Researcher: What surface does the binder cover?

Modeller: A helical face of a sensor histidine kinase from Corynebacterium, where arginines lie among nonpolar and small polar side chains. The structures and outcomes we discuss are all computed, not measured.

Researcher: The target sequence is: TPRRTLPEQVRALAQSAQDRQRALGEPLEVQVNVVDVVGPAAEVVERVVREGLSNVVRHAHASKAVVTVDKLGDTVTVDVFDNGRGMSGKEGFGLRGLRARVEEAGGELSVEGNVLAATLPIQRKEAP

The starting nanobody, numbered sequentially along its chain, is: EVQLQESGGGLVQAGGSLRLSCAASGRTVSLLTMGWFRQAPGKEREFVAEISRSGGSTYYADSVKGRFTISRDNAKNTVYLQMNSLKPEDTAVYYCAASDYDDPLMDYWGQGTQVTVSS

Modelled complex:
Amino acid sequence: TPRRTLPEQVRALAQSAQDRQRALGEPLEVQVNVVDVVGPAAEVVERVVREGLSNVVRHAHASKAVVTVDKLGDTVTVDVFDNGRGMSGKEGFGLRGLRARVEEAGGELSVEGNVLAATLPIQRKEAP
Amino acid sequence: EVQLQESGGGLVQAGGSLRLSCAASGRTVSLLTMGWFRQAPGKEREFVAEISRSGGSTYYADSVKGRFTISRDNAKNTVYLQMNSLKPEDTAVYYCAASDYDDPLMDYWGQGTQVTVSS
């Protein structure tokens, strides 16, 4: 199966979220601002985006979400914002697993109101 | 790899009923979020119904709420869409879809089965 680049995957997830919400009568616009990230960090970034968009569609009533993936030096940042009710602050099973994965990659995950955010290094320092 | 195979489509009179089946292989359906989508000629594919991995949550498009029911049979590794009180506007190709994650953003798609509702 052909592998999608990170931006291609994020756009597909965004489209899926928009399609679902349109059918439910709760239209959602998902704005995507994503630079490409390759290697192990990309898998973690994708998981953060999926969890963020999953929270948006499950907790409904948002009309807009913004997914941002950016690089600053050797650090990747990923944010998923929505203008909904802010129920993303409840840490369920999926969010606990995601936090563990982000921390294993050397990063940090935060949930503040309507923002799920992570920072992590592009390349994890390797022990010899 | 996950593969999905729909069946049960066909021609049915308005007001009638039809049950679609989606047999999964390559993964246990209890590990997947499963859903149904449909696409009528000249229109965008639209969400119809979804069942969570736990089976505890179901969601329905407004256009089918009260008429369609999604269900799952873990022993047969199959998801169903029971369609009652069918209308001509339900005419479409129906697709089964699934996600590896506990979320409704679908990774896998079936080939589709045609449902035609005549007046």
């Amino acid at each position: 199966t052909p592998r999608r680049t990170l931006p291609e995957q994020v756009r597909a997830l965004a489209q899926s979220a928009q399609d679902r919400q349109r059918a439910l009568g709760e239209p959602l616009e998902v704005q995507v601002n994503v630079v490409d990230v390759v290697g192990p960090a990309a898998e973690v970034v994708e998981r953060v985006v999926r969890e963020g968009l999953s929270n948006v569609v499950r907790h409904a009533h948002a009309s807009k979400a913004v997914v941002t993936v950016d690089k600053l030096g050797d650090t990747v940042t990923v944010d998923v914002f929505d203008n909904g009710r802010g129920m993303s602050g409840k840490e369920g099973f999926g969010l606990r697993g995601l936090r563990a994965r982000v921390e294993e990659a050397g990063g940090e995950l935060s949930v503040e109101g309507n923002v799920l955010a992570a920072t992590l290094p592009i390349q994890r320092k390797e022990a010899p | 790899e996950v593969q999905l195979q729909e069946s049960g489509g066909g021609l049915v009179q308005a007001g009638g009923s039809l049950r679609l089946s989606c047999a999964a292989s390559g993964r246990t359906v209890s590990l997947l979020t499963m859903g149904w989508f449909r696409q009528a000629p000249g229109k965008e594919r639209e969400f119809v119904a979804e069942i969570s991995r736990s089976g505890g949550s179901t969601y329905y498009a407004d256009s089918v709420k009260g008429r369609f029911t999604i269900s799952r049979d873990n022993a047969k590794n199959t998801v169903y869409l029971q369609m009652n009180s069918l209308k001509p506007e339900d005419t479409a190709v129906y697709y089964c879809a699934a996600s590896d994650y506990d979320d409704p953003l679908m990774d896998y798609w079936g080939q589709g089965t045609q449902v035609t509702v005549s007046s």

In the first trial, the binder changes L to T at position 105. This CDR3 leucine rests against target L13, S16, A17 and L53, and its backbone hydrogen-bonds to target R50. Gain or loss?

Modeller: A large predicted loss, with no reliable binding pose. Threonine is shorter and more polar, so it probably fills this mostly nonpolar pocket poorly.

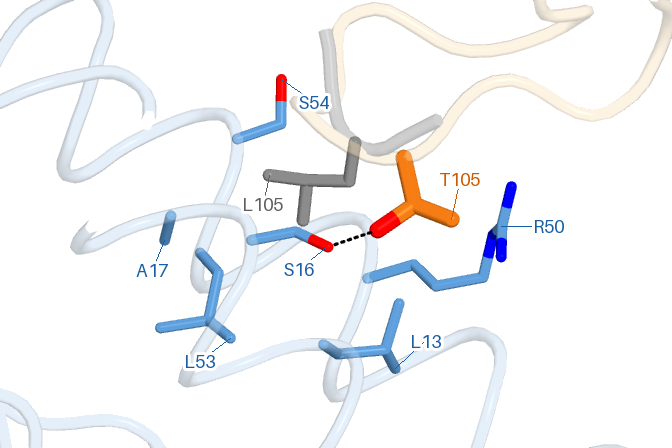
L to T at position 105 near target L13, A17 and L53, with the old side chain gray, the new one orange and target residues blue. In every panel, a dashed line is a polar contact in that particular model; the text counts only contacts that most of the models share.

Researcher: Evaluate Y to P at position 101, where the CDR3 tyrosine lies against target R50.

Modeller: A much worse binder, by prediction, and its placement is uncertain. Proline restricts the backbone and may distort the loop.

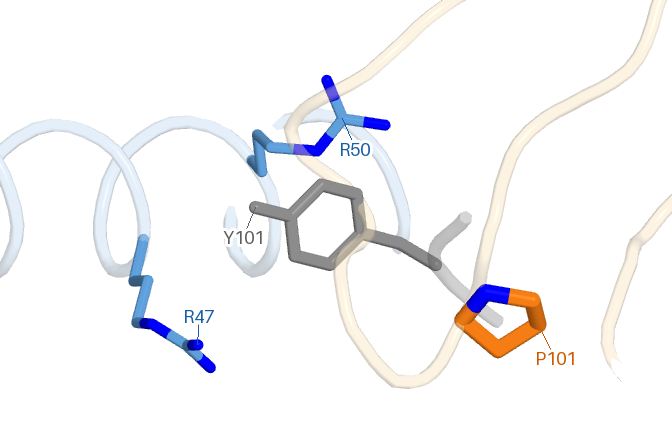
Y to P at position 101, laid onto the parent's pose, near target R47 and R50.

Researcher: How does L to A at position 105, the leucine in that pocket, compare with the parent, our best design so far?

Modeller: It is expected to bind far more weakly, with no dependable pose. A lone methyl group probably leaves the space between target L13 and L53 empty.

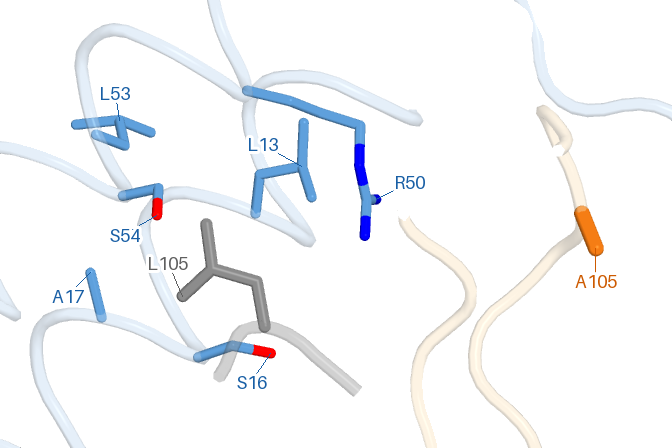
L to A at position 105, laid onto the parent's pose, near target L13, A17 and L53.

Researcher: Is L to P at position 105, replacing the same leucine, a gain or a loss?

Modeller: A heavy predicted loss, again without a clear pose. Proline lacks leucine's reach and may disturb the backbone that bonds to target R50.

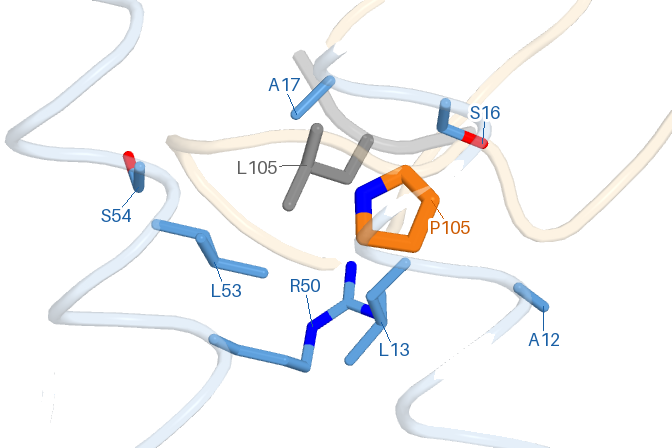
L to P at position 105, laid onto the parent's pose, near target L13, R50 and L53.

Researcher: Evaluate Y to N at position 59 together with Y to D at position 101. The first tyrosine, in CDR2, grazes target R20; the second lies against target R50.

Modeller: A better binder in the predictions, so both changes enter the parent. Binder N59 brushes target R20 and L24, while D101 finds no lasting partner. Binder P104 gains contact with target R58, and binder S99 loses its hydrogen bond to target R50. These contacts don't explain the gain, and neither change can be credited alone.

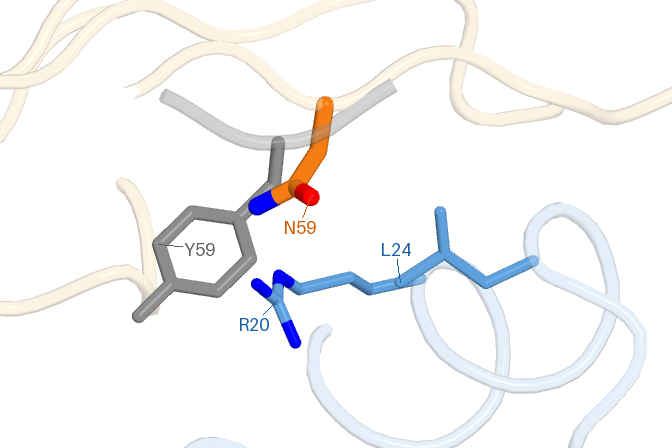
Y to N at position 59, near target R20 and L24.

Researcher: How does D to G at position 102 compare? In the parent, this CDR3 aspartate only skims target R58.

Modeller: Predicted binding is far weaker, and no pose is convincing. So light a contact hardly explains that. Glycine may loosen the loop, and it removes a negative charge near the target's arginines.

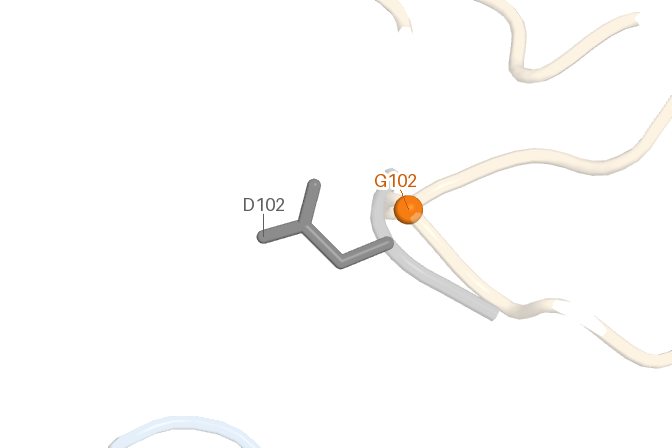
D to G at position 102, with no target residue close enough to be drawn.

Researcher: Next is D to V at position 103. This aspartate lies against target R50, forms a salt bridge with it and hydrogen-bonds to target S54. Gain or loss?

Modeller: A predicted loss, with the pose in doubt. Valine offers neither charge nor hydrogen bonding, which probably suits these polar neighbours poorly.

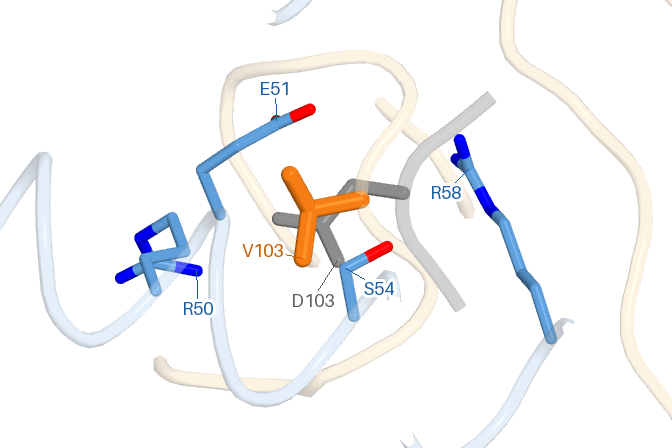
D to V at position 103, near target R50, S54 and R58.

Researcher: Evaluate P to Y at position 104, where the CDR3 proline sits against target R20, V57 and R58.

Modeller: A much worse binder as modelled, with no trustworthy pose. Proline's compact ring may hold the loop in a shape that tyrosine does not preserve.

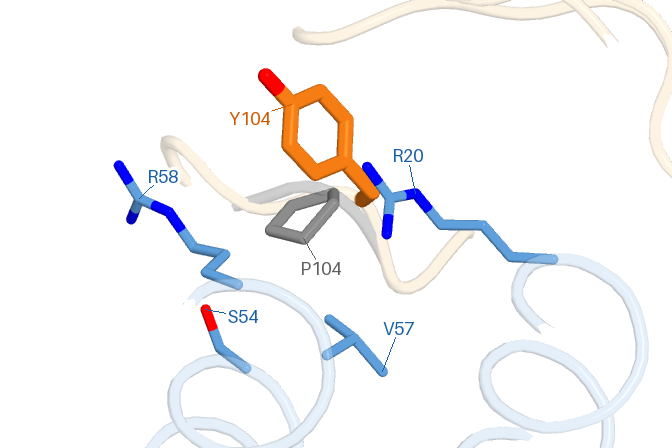
P to Y at position 104, near target R20, V57 and R58.

Researcher: How does E to K at position 50 with L to K at position 105 compare? Binder E50, in CDR2, forms a salt bridge with target R20. The leucine occupies its pocket, now touching target S54 too.

Modeller: The pair is expected to bind far more weakly, and no clear pose emerges. One lysine would bring like charge toward target R20, and the other would put charge in a nonpolar pocket. Either could be responsible.

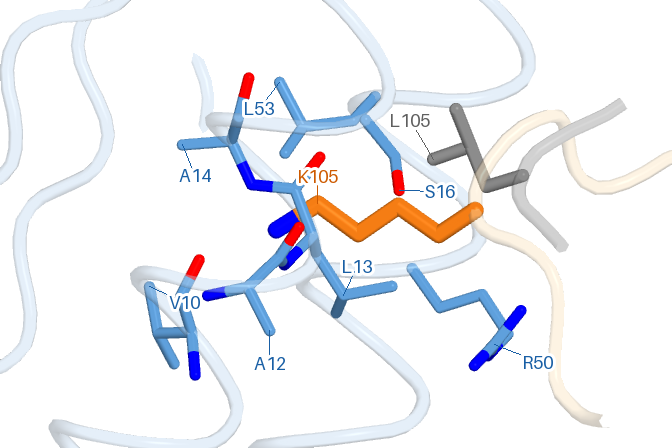
L to K at position 105, laid onto the parent's pose, near target L13, R50 and L53.

Researcher: Is L to F at position 105 a gain or a loss? The leucine contacts target L13, S16, A17, L53 and S54, with its backbone bonded to target R50.

Modeller: A large predicted gain, and this becomes the parent. F105 keeps all those contacts and also presses against target R50. Binder S99 regains its hydrogen bond to that arginine, and binder D101 forms salt bridges with target R47 and R50, though binder E44 loses its bridge to target R22. The flat ring probably fills the pocket more fully and settles the surrounding loop.

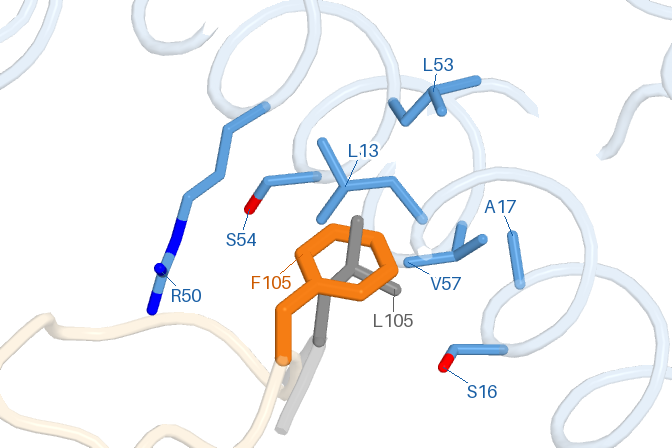
L to F at position 105, near target L13, A17, R50 and L53.

Researcher: Evaluate D to E at position 102 with D to W at position 107. Binder D102 now holds target R58 through a salt bridge and a backbone hydrogen bond, while binder D107 pairs with target R50.

Modeller: A much worse binder, by prediction, with no settled pose. Tryptophan replaces a charge partner with bulk, and the longer glutamate may misplace its charge. This trial cannot separate the effects.

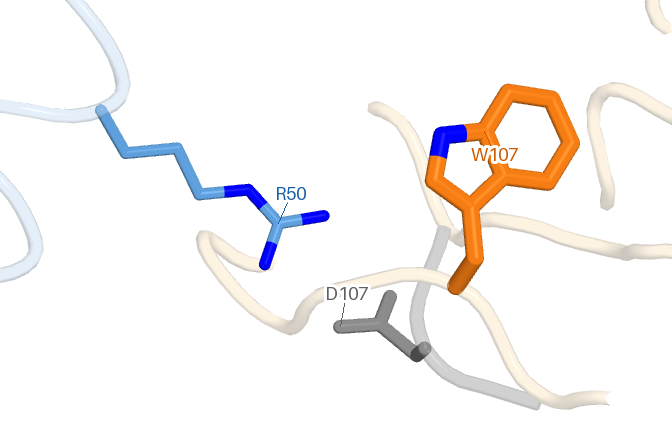
D to W at position 107, laid onto the parent's pose, near target R50.

Researcher: How does F to W at position 105 compare? The phenylalanine sits in the pocket by target L13 and L53 and leans on target R50.

Modeller: Modelled binding is far weaker, and the pose is unreliable. The double ring is probably too large or the wrong shape, so aromatic character alone seems insufficient.

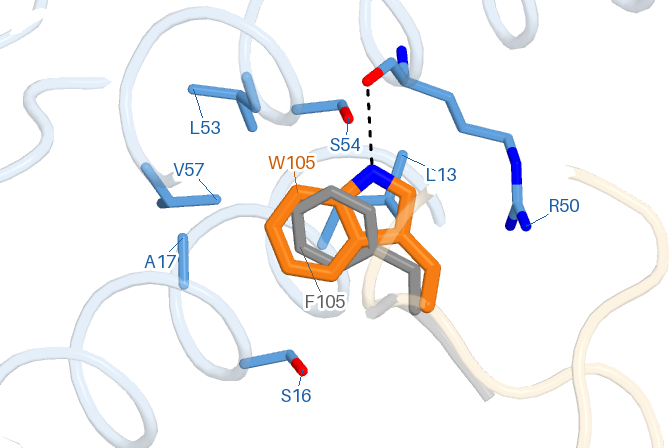
F to W at position 105, near target L13, R50 and L53.

Researcher: Now E to R at position 50 with F to I at position 105, replacing the partner of target R20 and the ring in the pocket. Gain or loss?

Modeller: A large predicted loss, without a credible pose. The new arginine may repel target R20, and isoleucine, branched close to the backbone, may fit the pocket badly. Neither can be singled out.

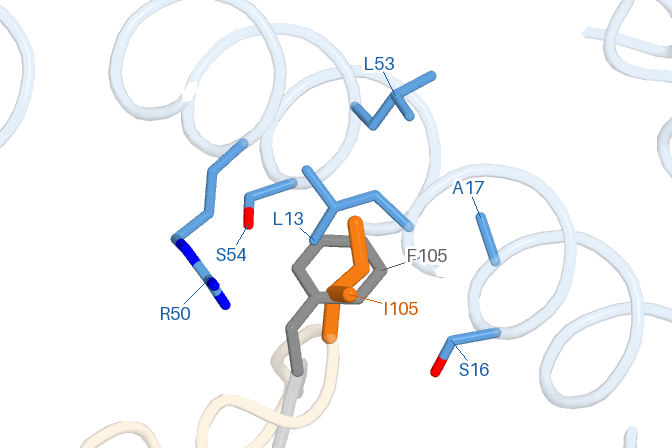
F to I at position 105, near target L13, A17 and L53.

Researcher: Evaluate D to N at position 103, where the aspartate lies against target R50 and forms a salt bridge with it.

Modeller: A worse binder in the predictions. N103 still touches target R50, but the salt bridge goes, as do the bonds from binder S99 and D101 to that arginine. Binder P104 picks up target S54. Since asparagine is nearly the same shape, charge is probably what matters, which fits the valine result.

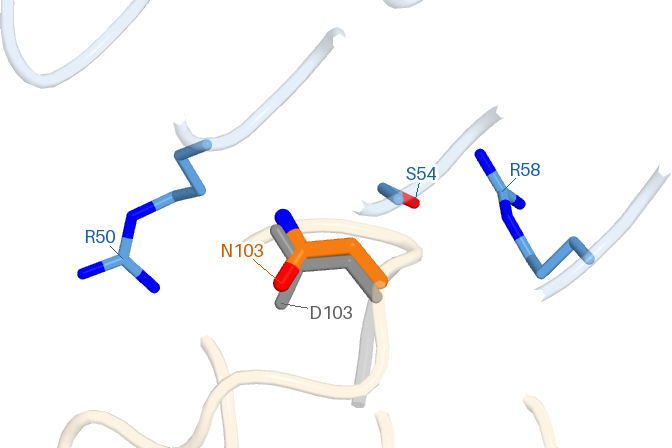
D to N at position 103, near target R50, S54 and R58.

Researcher: How does P to Y at position 104 compare on the present parent, whose proline touches target R20 and V57?

Modeller: It is expected to bind more weakly, though the drop is smaller than before. Y104 hydrogen-bonds to the backbone of target L13 and contacts target S16, A17, R20, L53, S54 and V57. Those overlap the pocket used by binder F105, so the rings may compete or the loop may shift. Broader contact need not mean a better design.

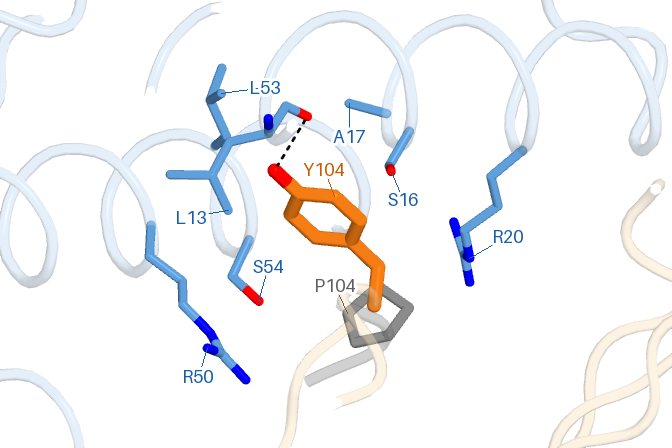
P to Y at position 104, near target L13, A17, R20 and L53.

Researcher: Which design is best overall?

Modeller: The one carrying Y to N at position 59, Y to D at position 101 and L to F at position 105. It is predicted to bind far better than the start, with moderate confidence in the interface. Its sequence is: EVQLQESGGGLVQAGGSLRLSCAASGRTVSLLTMGWFRQAPGKEREFVAEISRSGGSTNYADSVKGRFTISRDNAKNTVYLQMNSLKPEDTAVYYCAASDDDDPFMDYWGQGTQVTVSS

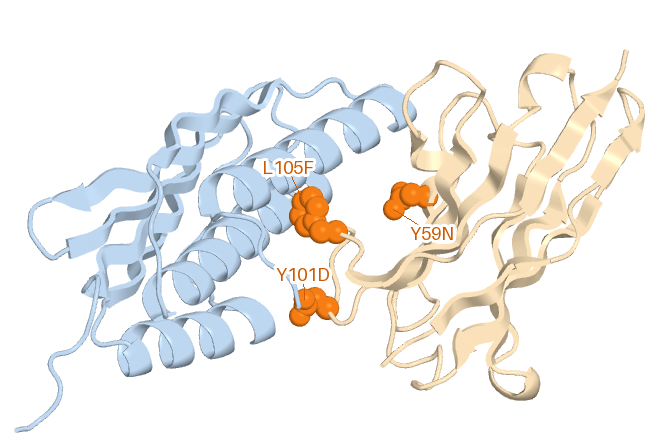
The final complex, with the target pale blue, the binder pale orange and side chains that differ from the start as orange spheres.

Researcher: What does this target want from a binder?

Modeller: The predictions favor a closely fitted nonpolar anchor with acidic residues around it. Phenylalanine at binder position 105 best suits the pocket by target L13, A17 and L53, with leucine next. Compact P104 beside it covers target R20 and V57.

Binder D101, D103 and D107 pair with target R50, D101 also with target R47, D102 with target R58, and binder E50 with target R20. The evidence for needing charge is clearest at binder position 103; positions 50 and 107 change only in combinations. Framework F47, A61 and D62 add contact around target A23.

The predictions argue against small, polar or oversized side chains at binder position 105, proline at 101, glycine at 102, neutral residues at 103 and tyrosine at 104. Less certainly, they also disfavor positive charge facing the target's arginines.